The target is a ribosome-associated protein from Micrococcaceae, possibly just one domain of it.

Target sequence: MLVGDNRGMSTKSETLAIRDDMIRLGQALKLANVVEDGVEAREAIQAGDIQVNGETETRRGRQLHAGDVITIPELNLDLRIETA

Starting nanobody, numbered sequentially along the chain: EVQLQESGGGLVQAGGSLRLSCAASGSVFRIFLMGWYRQAPGKQREVVAVISSGGNIQYVDSVKGRFTISRDNAKNTVYLQMNSLKPEDTAVYYCNVKFLGDGSGDEWGKGTLVTVSS

Predicted starting complex, target first:
Amino acid sequence: MLVGDNRGMSTKSETLAIRDDMIRLGQALKLANVVEDGVEAREAIQAGDIQVNGETETRRGRQLHAGDVITIPELNLDLRIETA
Amino acid sequence: EVQLQESGGGLVQAGGSLRLSCAASGSVFRIFLMGWYRQAPGKQREVVAVISSGGNIQYVDSVKGRFTISRDNAKNTVYLQMNSLKPEDTAVYYCNVKFLGDGSGDEWGKGTLVTVSS
């Protein structure tokens, strides 16, 4: 069991609209206010706290396109990439 | 070693308000998540609200619109403004922090009692 019981908290789904056809994972986390800066983005990603399309991603430079989903399990948060 | 100091609990009548605070001191690691959990008598501990270092916030459905979580990253302090309190909000409220890096542990406060009388 993860530290802290999230019983009763629904998974929140947010849309992350991007202007270009691609965003890198580290930038997406900053844009969505998950982390404060690039150092935190790298640390969270490298620690295995972030999933892309249901699988753990450890590369902060992972390229994401419309339809990709980032999951942050400890926040019960799904971020879906969409073009603006 | 990280120390968590909670304050703001107490006895309040239904419809009233309380503000909880929890300051984390002694940490050399950046705090990714700060949150409030509660445990009512005879029940399991449940999440109330969580806020990330970048400001992303989650609430349990039963407190949405009534409770507001916030944090001050410079002070490593998390707050919970509780408005429109109900007797079912009666519980011990715990502060929790989770650090970045290797996914290692988290820390829990000692808890502060909130009692809401009808």

All structures and binding outcomes here are computed predictions, not assay measurements.

The first design makes V50I+L100Q in the nanobody. V50, in CDR2, only grazes target M9 and L75, while L100, in CDR3, rests against target E40 and A44. Predicted affinity increases, and this becomes the parent sequence, the base for further changes. I50 now packs against M9 and L75, Q100 lies against E43 and A44, and the binder's G101 backbone gains a hydrogen bond to target D49. Isoleucine's extra carbon may fill a hydrophobic gap, and glutamine may suit the acidic helix better than leucine, but their contributions cannot be separated.

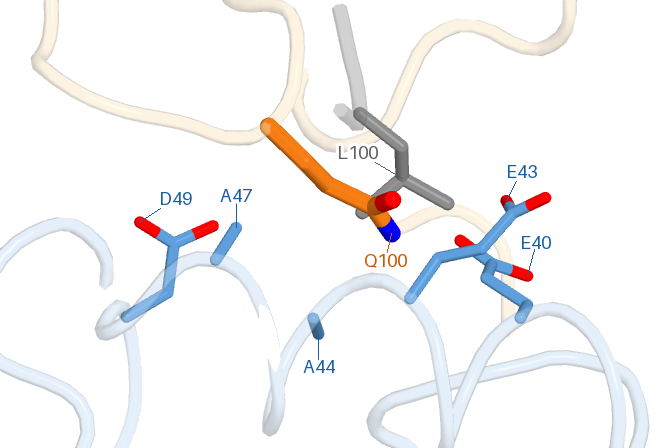
L100Q near target E40, E43, A44 and D49, with the old side chain gray, the new one orange and target residues blue. Only one of the repeated predictions is pictured each time, with dashes for its possible hydrogen bonds; a bond that most other predictions lack is treated as absent in the text.

S52T alters a CDR2 serine that hydrogen-bonds to the backbone of target N33 and V34 and leans on V34. The change is expected to reduce affinity. Threonine keeps those contacts and also reaches L75, so the contacts do not explain the loss. The serine stays.

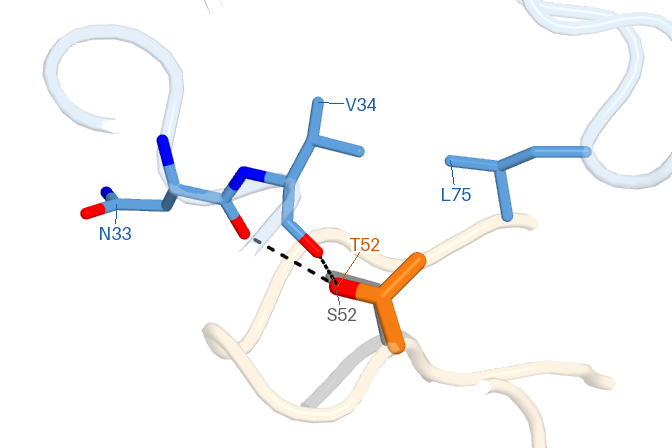
S52T with target N33, V34 and L75.

I50N+G55W replaces the CDR2 isoleucine lying against target M9 and L75, and a glycine whose backbone pairs with that of target N33. This design is far less likely to bind, by the model, which cannot place it with confidence. A polar group on a hydrophobic patch and a bulky ring in a close-fitting turn are both plausible causes.

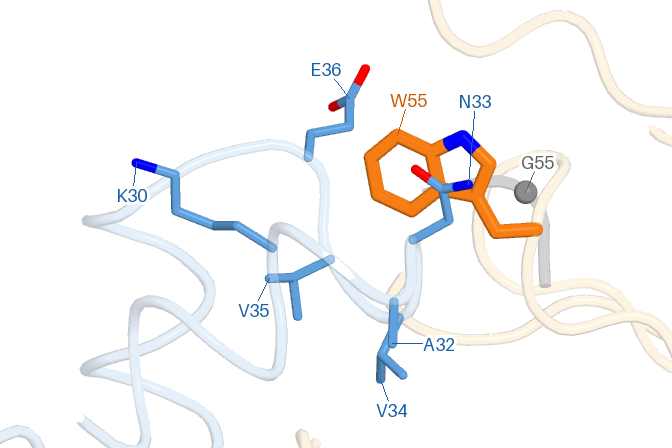
G55W overlaid on the parent's pose, near target A32, N33 and V34.

In L33Y+G54E, the CDR1 leucine being replaced touches target E74, and the CDR2 glycine makes a backbone hydrogen bond with target V34. Predicted affinity decreases sharply, and no reliable complex emerges. Tyrosine may be too large here, or glutamate may crowd the turn and repel the nearby target E36 and D37.

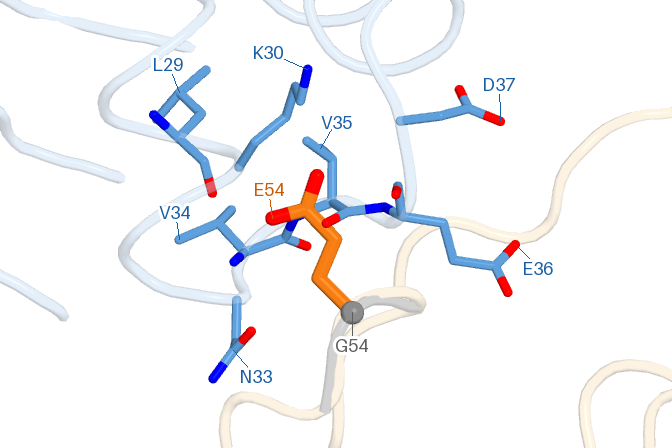
G54E overlaid on the parent's pose, near target V34, E36 and D37.

F32L+Q58G changes a CDR1 phenylalanine resting on target V34 and a CDR2 glutamine lying across target M9, K12 and L75. The pair is expected to hurt binding and is dropped. L32 only brushes V34 and its surroundings, G58 hardly reaches M9, and the bond from binder G101 to target D49 disappears. Both side chains shrink, so lost packing is the likely cost.

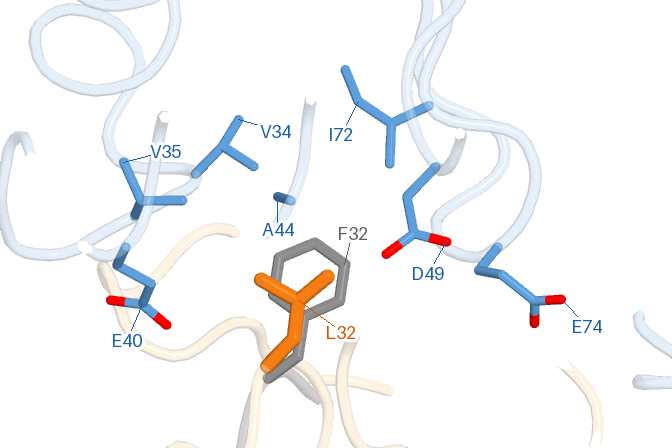
F32L with target V34, V35, E40, A44 and D49.

I57V trims a CDR2 side chain that makes only glancing contact with target K12. Predicted affinity is essentially unchanged, and the parent sequence keeps isoleucine. Valine is just as peripheral, which suggests that the missing carbon does little at the interface.

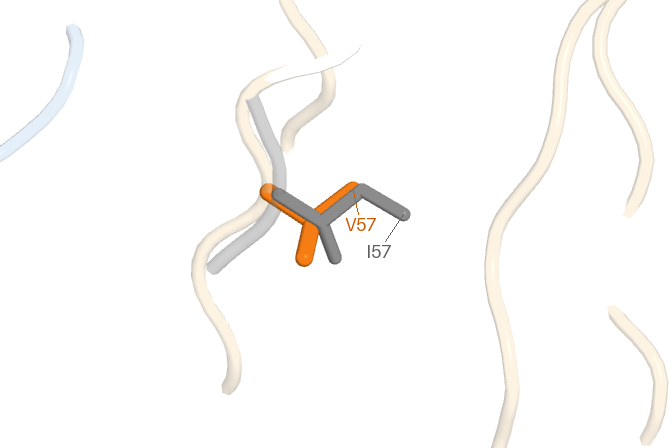
I57V, with no target residue close enough to draw.

Q58N shortens the binder glutamine that spans target M9, K12 and L75. This change is expected to enhance affinity, and it joins the parent sequence. N58 still packs against M9 and now hydrogen-bonds to the backbone of target S10, L75 and N76. Binder N56 and the I57 backbone also gain bonds to target K12. The shorter side chain probably holds its amide at a better distance from the target's main chain, letting the neighboring residues settle in too.

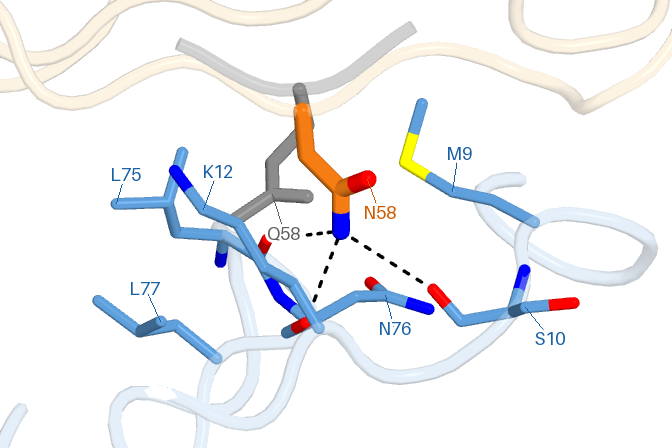
Q58N with target M9, S10, K12, L75 and N76.

L33N+Q100K swaps the binder leucine on target E74 and the glutamine on target E43 and A44. The design comes out far behind in the prediction, with no dependable pose. Asparagine removes a hydrophobic surface from CDR1, which could loosen the fit, but this pair alone cannot show which change is responsible.

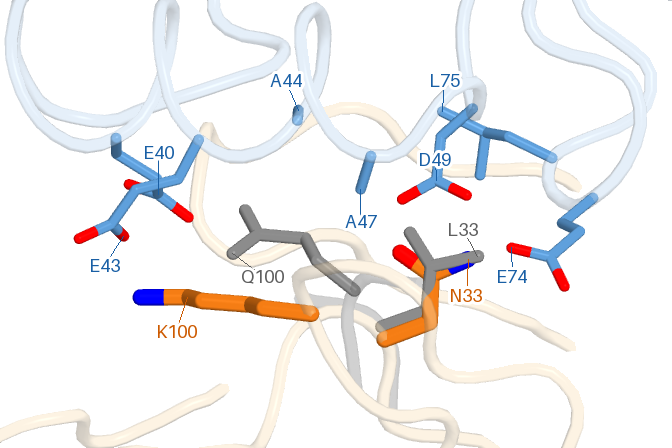
L33N+Q100K overlaid on the parent's pose, near target E43, A44, E74 and L75.

I50V+N56R restores the original valine beside target M9 and L75 and replaces a well-connected CDR2 asparagine. N56 hydrogen-bonds to target K12 and E14 and the A32 backbone, pairs main chains with N33, and touches L75. Predicted affinity decreases greatly. V50 still contacts M9 and L75, and R56 forms a salt bridge with E14, but the bonds from position 56 to K12 and N33 are gone. Binder S52 also loses its bond to N33. The salt bridge seems a poor trade for that network.

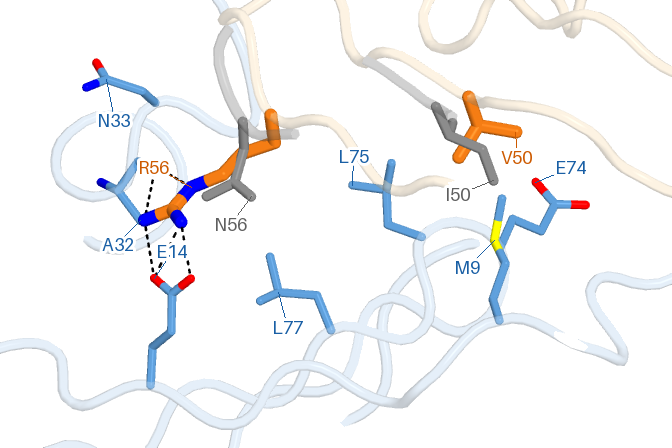
I50V+N56R with target M9, E14, A32, N33 and L75.

R30K+F32D changes two CDR1 residues: the arginine forms salt bridges with target D37 and E40, and the phenylalanine covers target V34. The model finds this design much less likely to bind and gives it no convincing position. Lysine keeps the charge but may not bridge both acids, while aspartate puts a negative charge on a hydrophobic spot ringed by acidic residues.

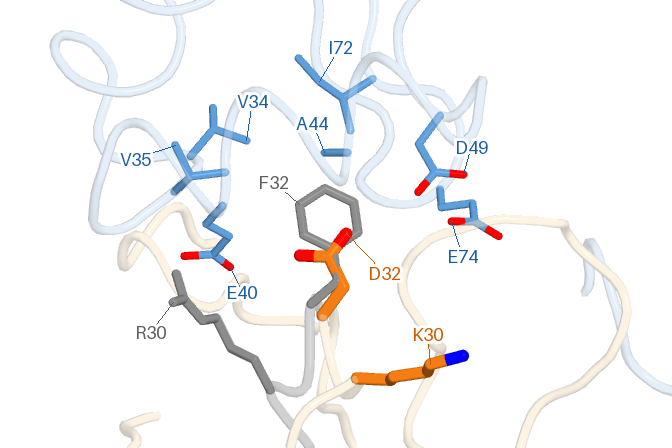
R30K+F32D overlaid on the parent's pose, near target V34, E40, D49 and E74.

I31V+N58P alters a CDR1 isoleucine that skims target E40 and the asparagine bonded to the backbone of target S10, L75 and N76. The combination is expected to hurt binding badly. V31 has no lasting contact, and P58 packs against M9 and L75 without any hydrogen bonds. The salt bridge from binder R30 to target D37 is also lost. Proline cannot donate hydrogen bonds and constrains the backbone, making it the likelier cause, though it is not tested alone.

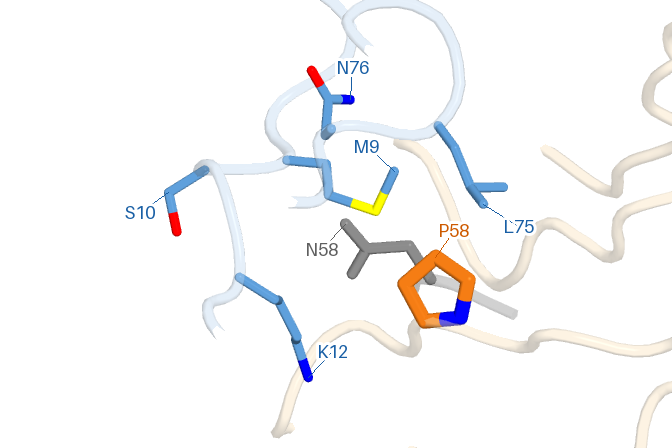
N58P with target M9, S10, L75 and N76.

G55E+Q100D places acids at the binder glycine paired with target N33 and at the glutamine beside target E43 and A44. Predicted affinity falls steeply, and the binding pose becomes uncertain. Charge repulsion is a reasonable explanation, since this face of the target is already rich in aspartate and glutamate.

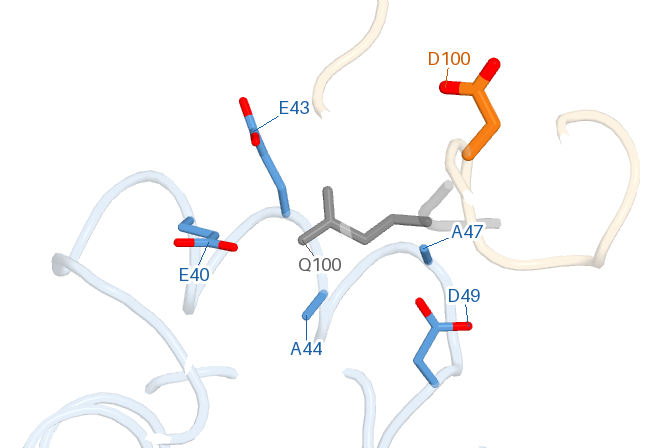
Q100D overlaid on the parent's pose, near target E40, E43 and D49.

N56R is next tried by itself, replacing the asparagine that links target K12, E14, A32, N33 and L75. It comes out behind in the prediction. Arginine forms the E14 salt bridge, keeps the backbone bond with N33 and packs against V34 and L77, but gives up the bonds to K12 and A32. The compact amide appears to fit better. The loss is smaller than with I50V+N56R, which suggests that isoleucine at binder position 50 contributes as well.

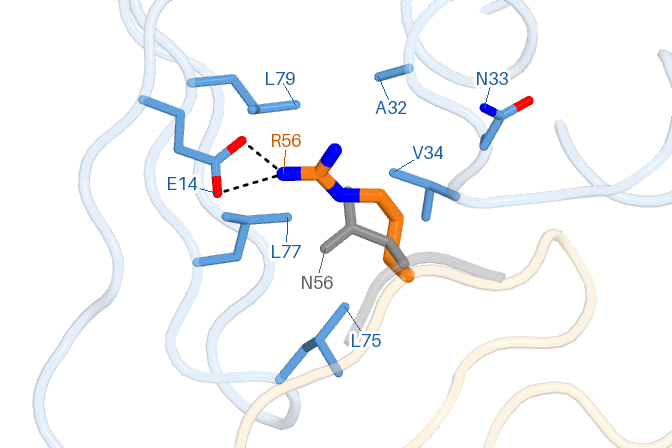
N56R with target E14, A32, N33, V34 and L77.

G101K+D106Y changes two CDR3 residues, the glycine whose backbone bonds to target D49 and an aspartate with no consistent target contact. Predicted affinity holds about level, so neither is kept. Y106 packs against target V3 and E74 and hydrogen-bonds to E74, and binder K98 gains a salt bridge with D49. However, K101 makes no stable contact, and binder Q100 leaves target A44. Gains and losses may simply cancel.

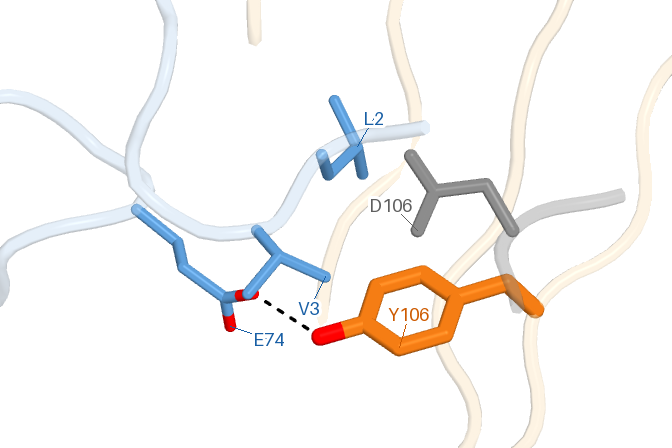
D106Y with target L2, V3 and E74.

G54H+N56D replaces the binder glycine paired with target V34 and the asparagine bonded to target K12, E14, A32 and N33. This is expected to reduce affinity severely, and the model settles on no trustworthy arrangement. Histidine may not fit the turn, while aspartate loses the side-chain hydrogen-bond donor and brings a negative charge close to E14.

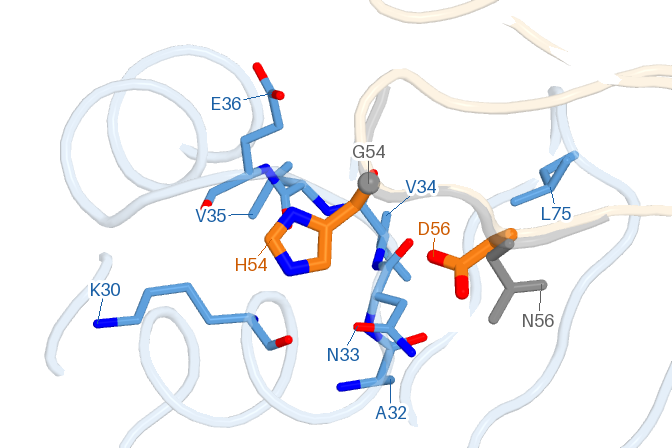
G54H+N56D overlaid on the parent's pose, near target A32, N33, V34 and L75.

G55H+N58Y puts rings at the binder glycine paired with target N33 and at the asparagine bonded to target S10, L75 and N76. The design is less likely to bind, by the model. H55 preserves the backbone bond, so this position can hold a side chain. Y58 packs only against N76, without the asparagine's hydrogen bonds, and binder Y37, V47 and I50 lose contacts with target N6 and M9. The tyrosine may be pushing that stretch of the target away.

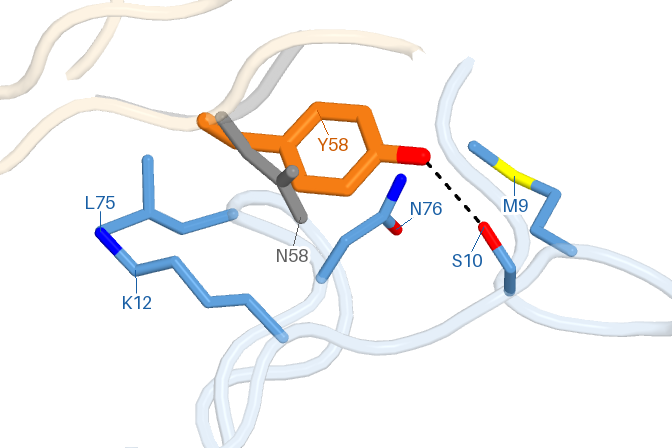
N58Y with target M9, S10, L75 and N76.

S53E replaces a CDR2 serine that hydrogen-bonds to target E40. Predicted affinity decreases dramatically, leaving no well-defined complex. A small hydrogen-bond donor has become a longer acid facing another acid, so repulsion and crowding probably add to the lost bond.

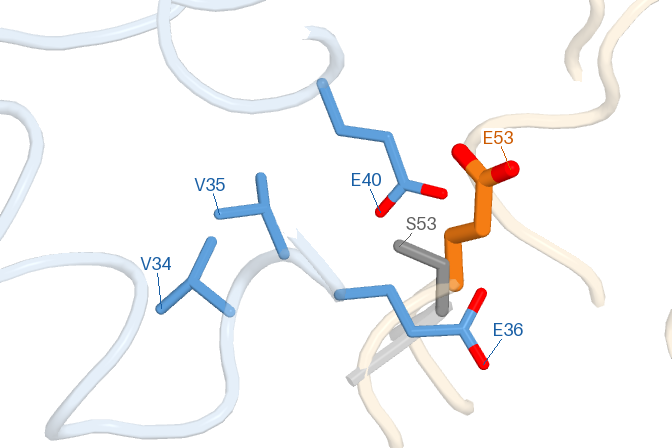
S53E overlaid on the parent's pose, near target V34, E36 and E40.

Q100K+G101I changes the CDR3 glutamine on target E43 and A44 and the adjacent glycine bonded to target D49. The pair is expected to hurt binding. I101 packs against A44, D49 and E74, but K100 finds no steady partner. In CDR2, binder G54 loses its bond with target V34, and N56 its contact with target L75. The branched isoleucine may reshape CDR3 and shift the whole nanobody.

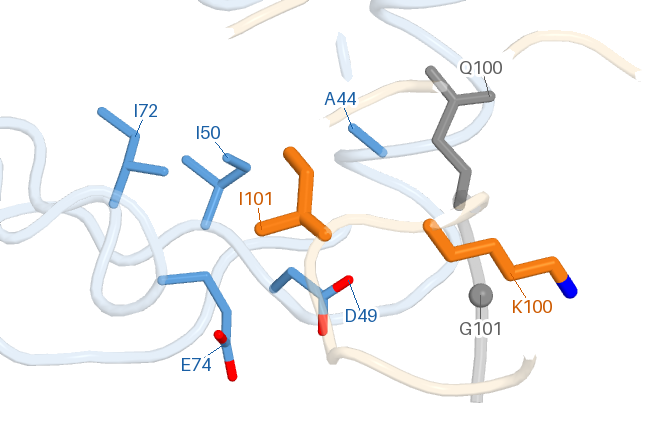
Q100K+G101I with the parent overlaid on the new pose, near target A44, D49 and E74.

Q100K alone replaces the binder glutamine lying against target E43 and A44. It comes out roughly even in the prediction and is not adopted. Lysine keeps both contacts and adds salt bridges with target D49 and E74, but the bond from binder G101 to D49 is lost, perhaps offsetting the gain. Because lysine is tolerated by itself, L33N and G101I are the likelier sources of the losses in their pairs with it.

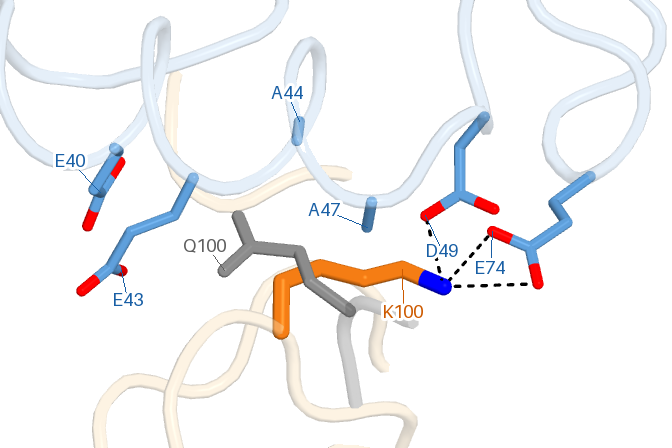
Q100K with target E43, A44, D49 and E74.

The best design overall is V50I+Q58N+L100Q. It comes out far ahead of the starting nanobody in the prediction, with a confidently modelled interface.

Final sequence: EVQLQESGGGLVQAGGSLRLSCAASGSVFRIFLMGWYRQAPGKQREVVAIISSGGNINYVDSVKGRFTISRDNAKNTVYLQMNSLKPEDTAVYYCNVKFQGDGSGDEWGKGTLVTVSS

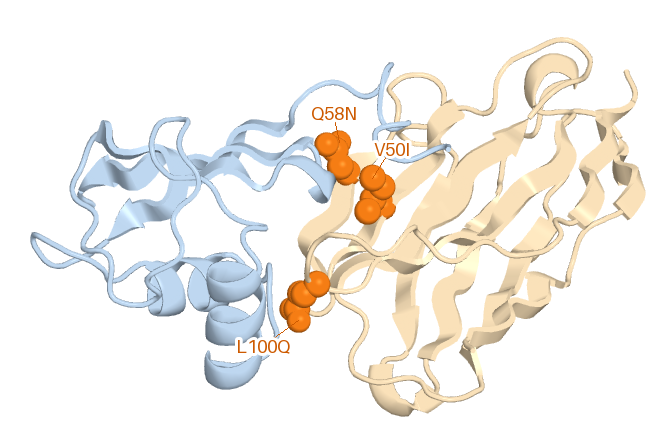
The final complex, with the target pale blue, the binder pale orange and the changed side chains as orange spheres.

Against this target, the predictions favor a compact CDR2 that bonds to exposed backbone. Binder S52, G54 and G55 follow target N33 and V34, while S53 bonds to E40. Asparagines at 56 and 58 each tie several target residues together, and every replacement tried for them fares worse in the model. Hydrophobic support comes from binder I50 on target M9 and L75, F32 on V34, and L33 against E74, although the evidence for these comes from paired changes.

Binder R30 meets the acidic D37 and E40 of the target, position 100 accepts glutamine or lysine, and G101 offers its backbone to target D49. The side chain at 57 seems to matter little. The predictions argue against new acids facing this surface, most clearly at 53, against added bulk across 52 to 56, and against polar replacements for the hydrophobic contacts. They give no reward for extra salt bridges or packing that displaces existing hydrogen bonds.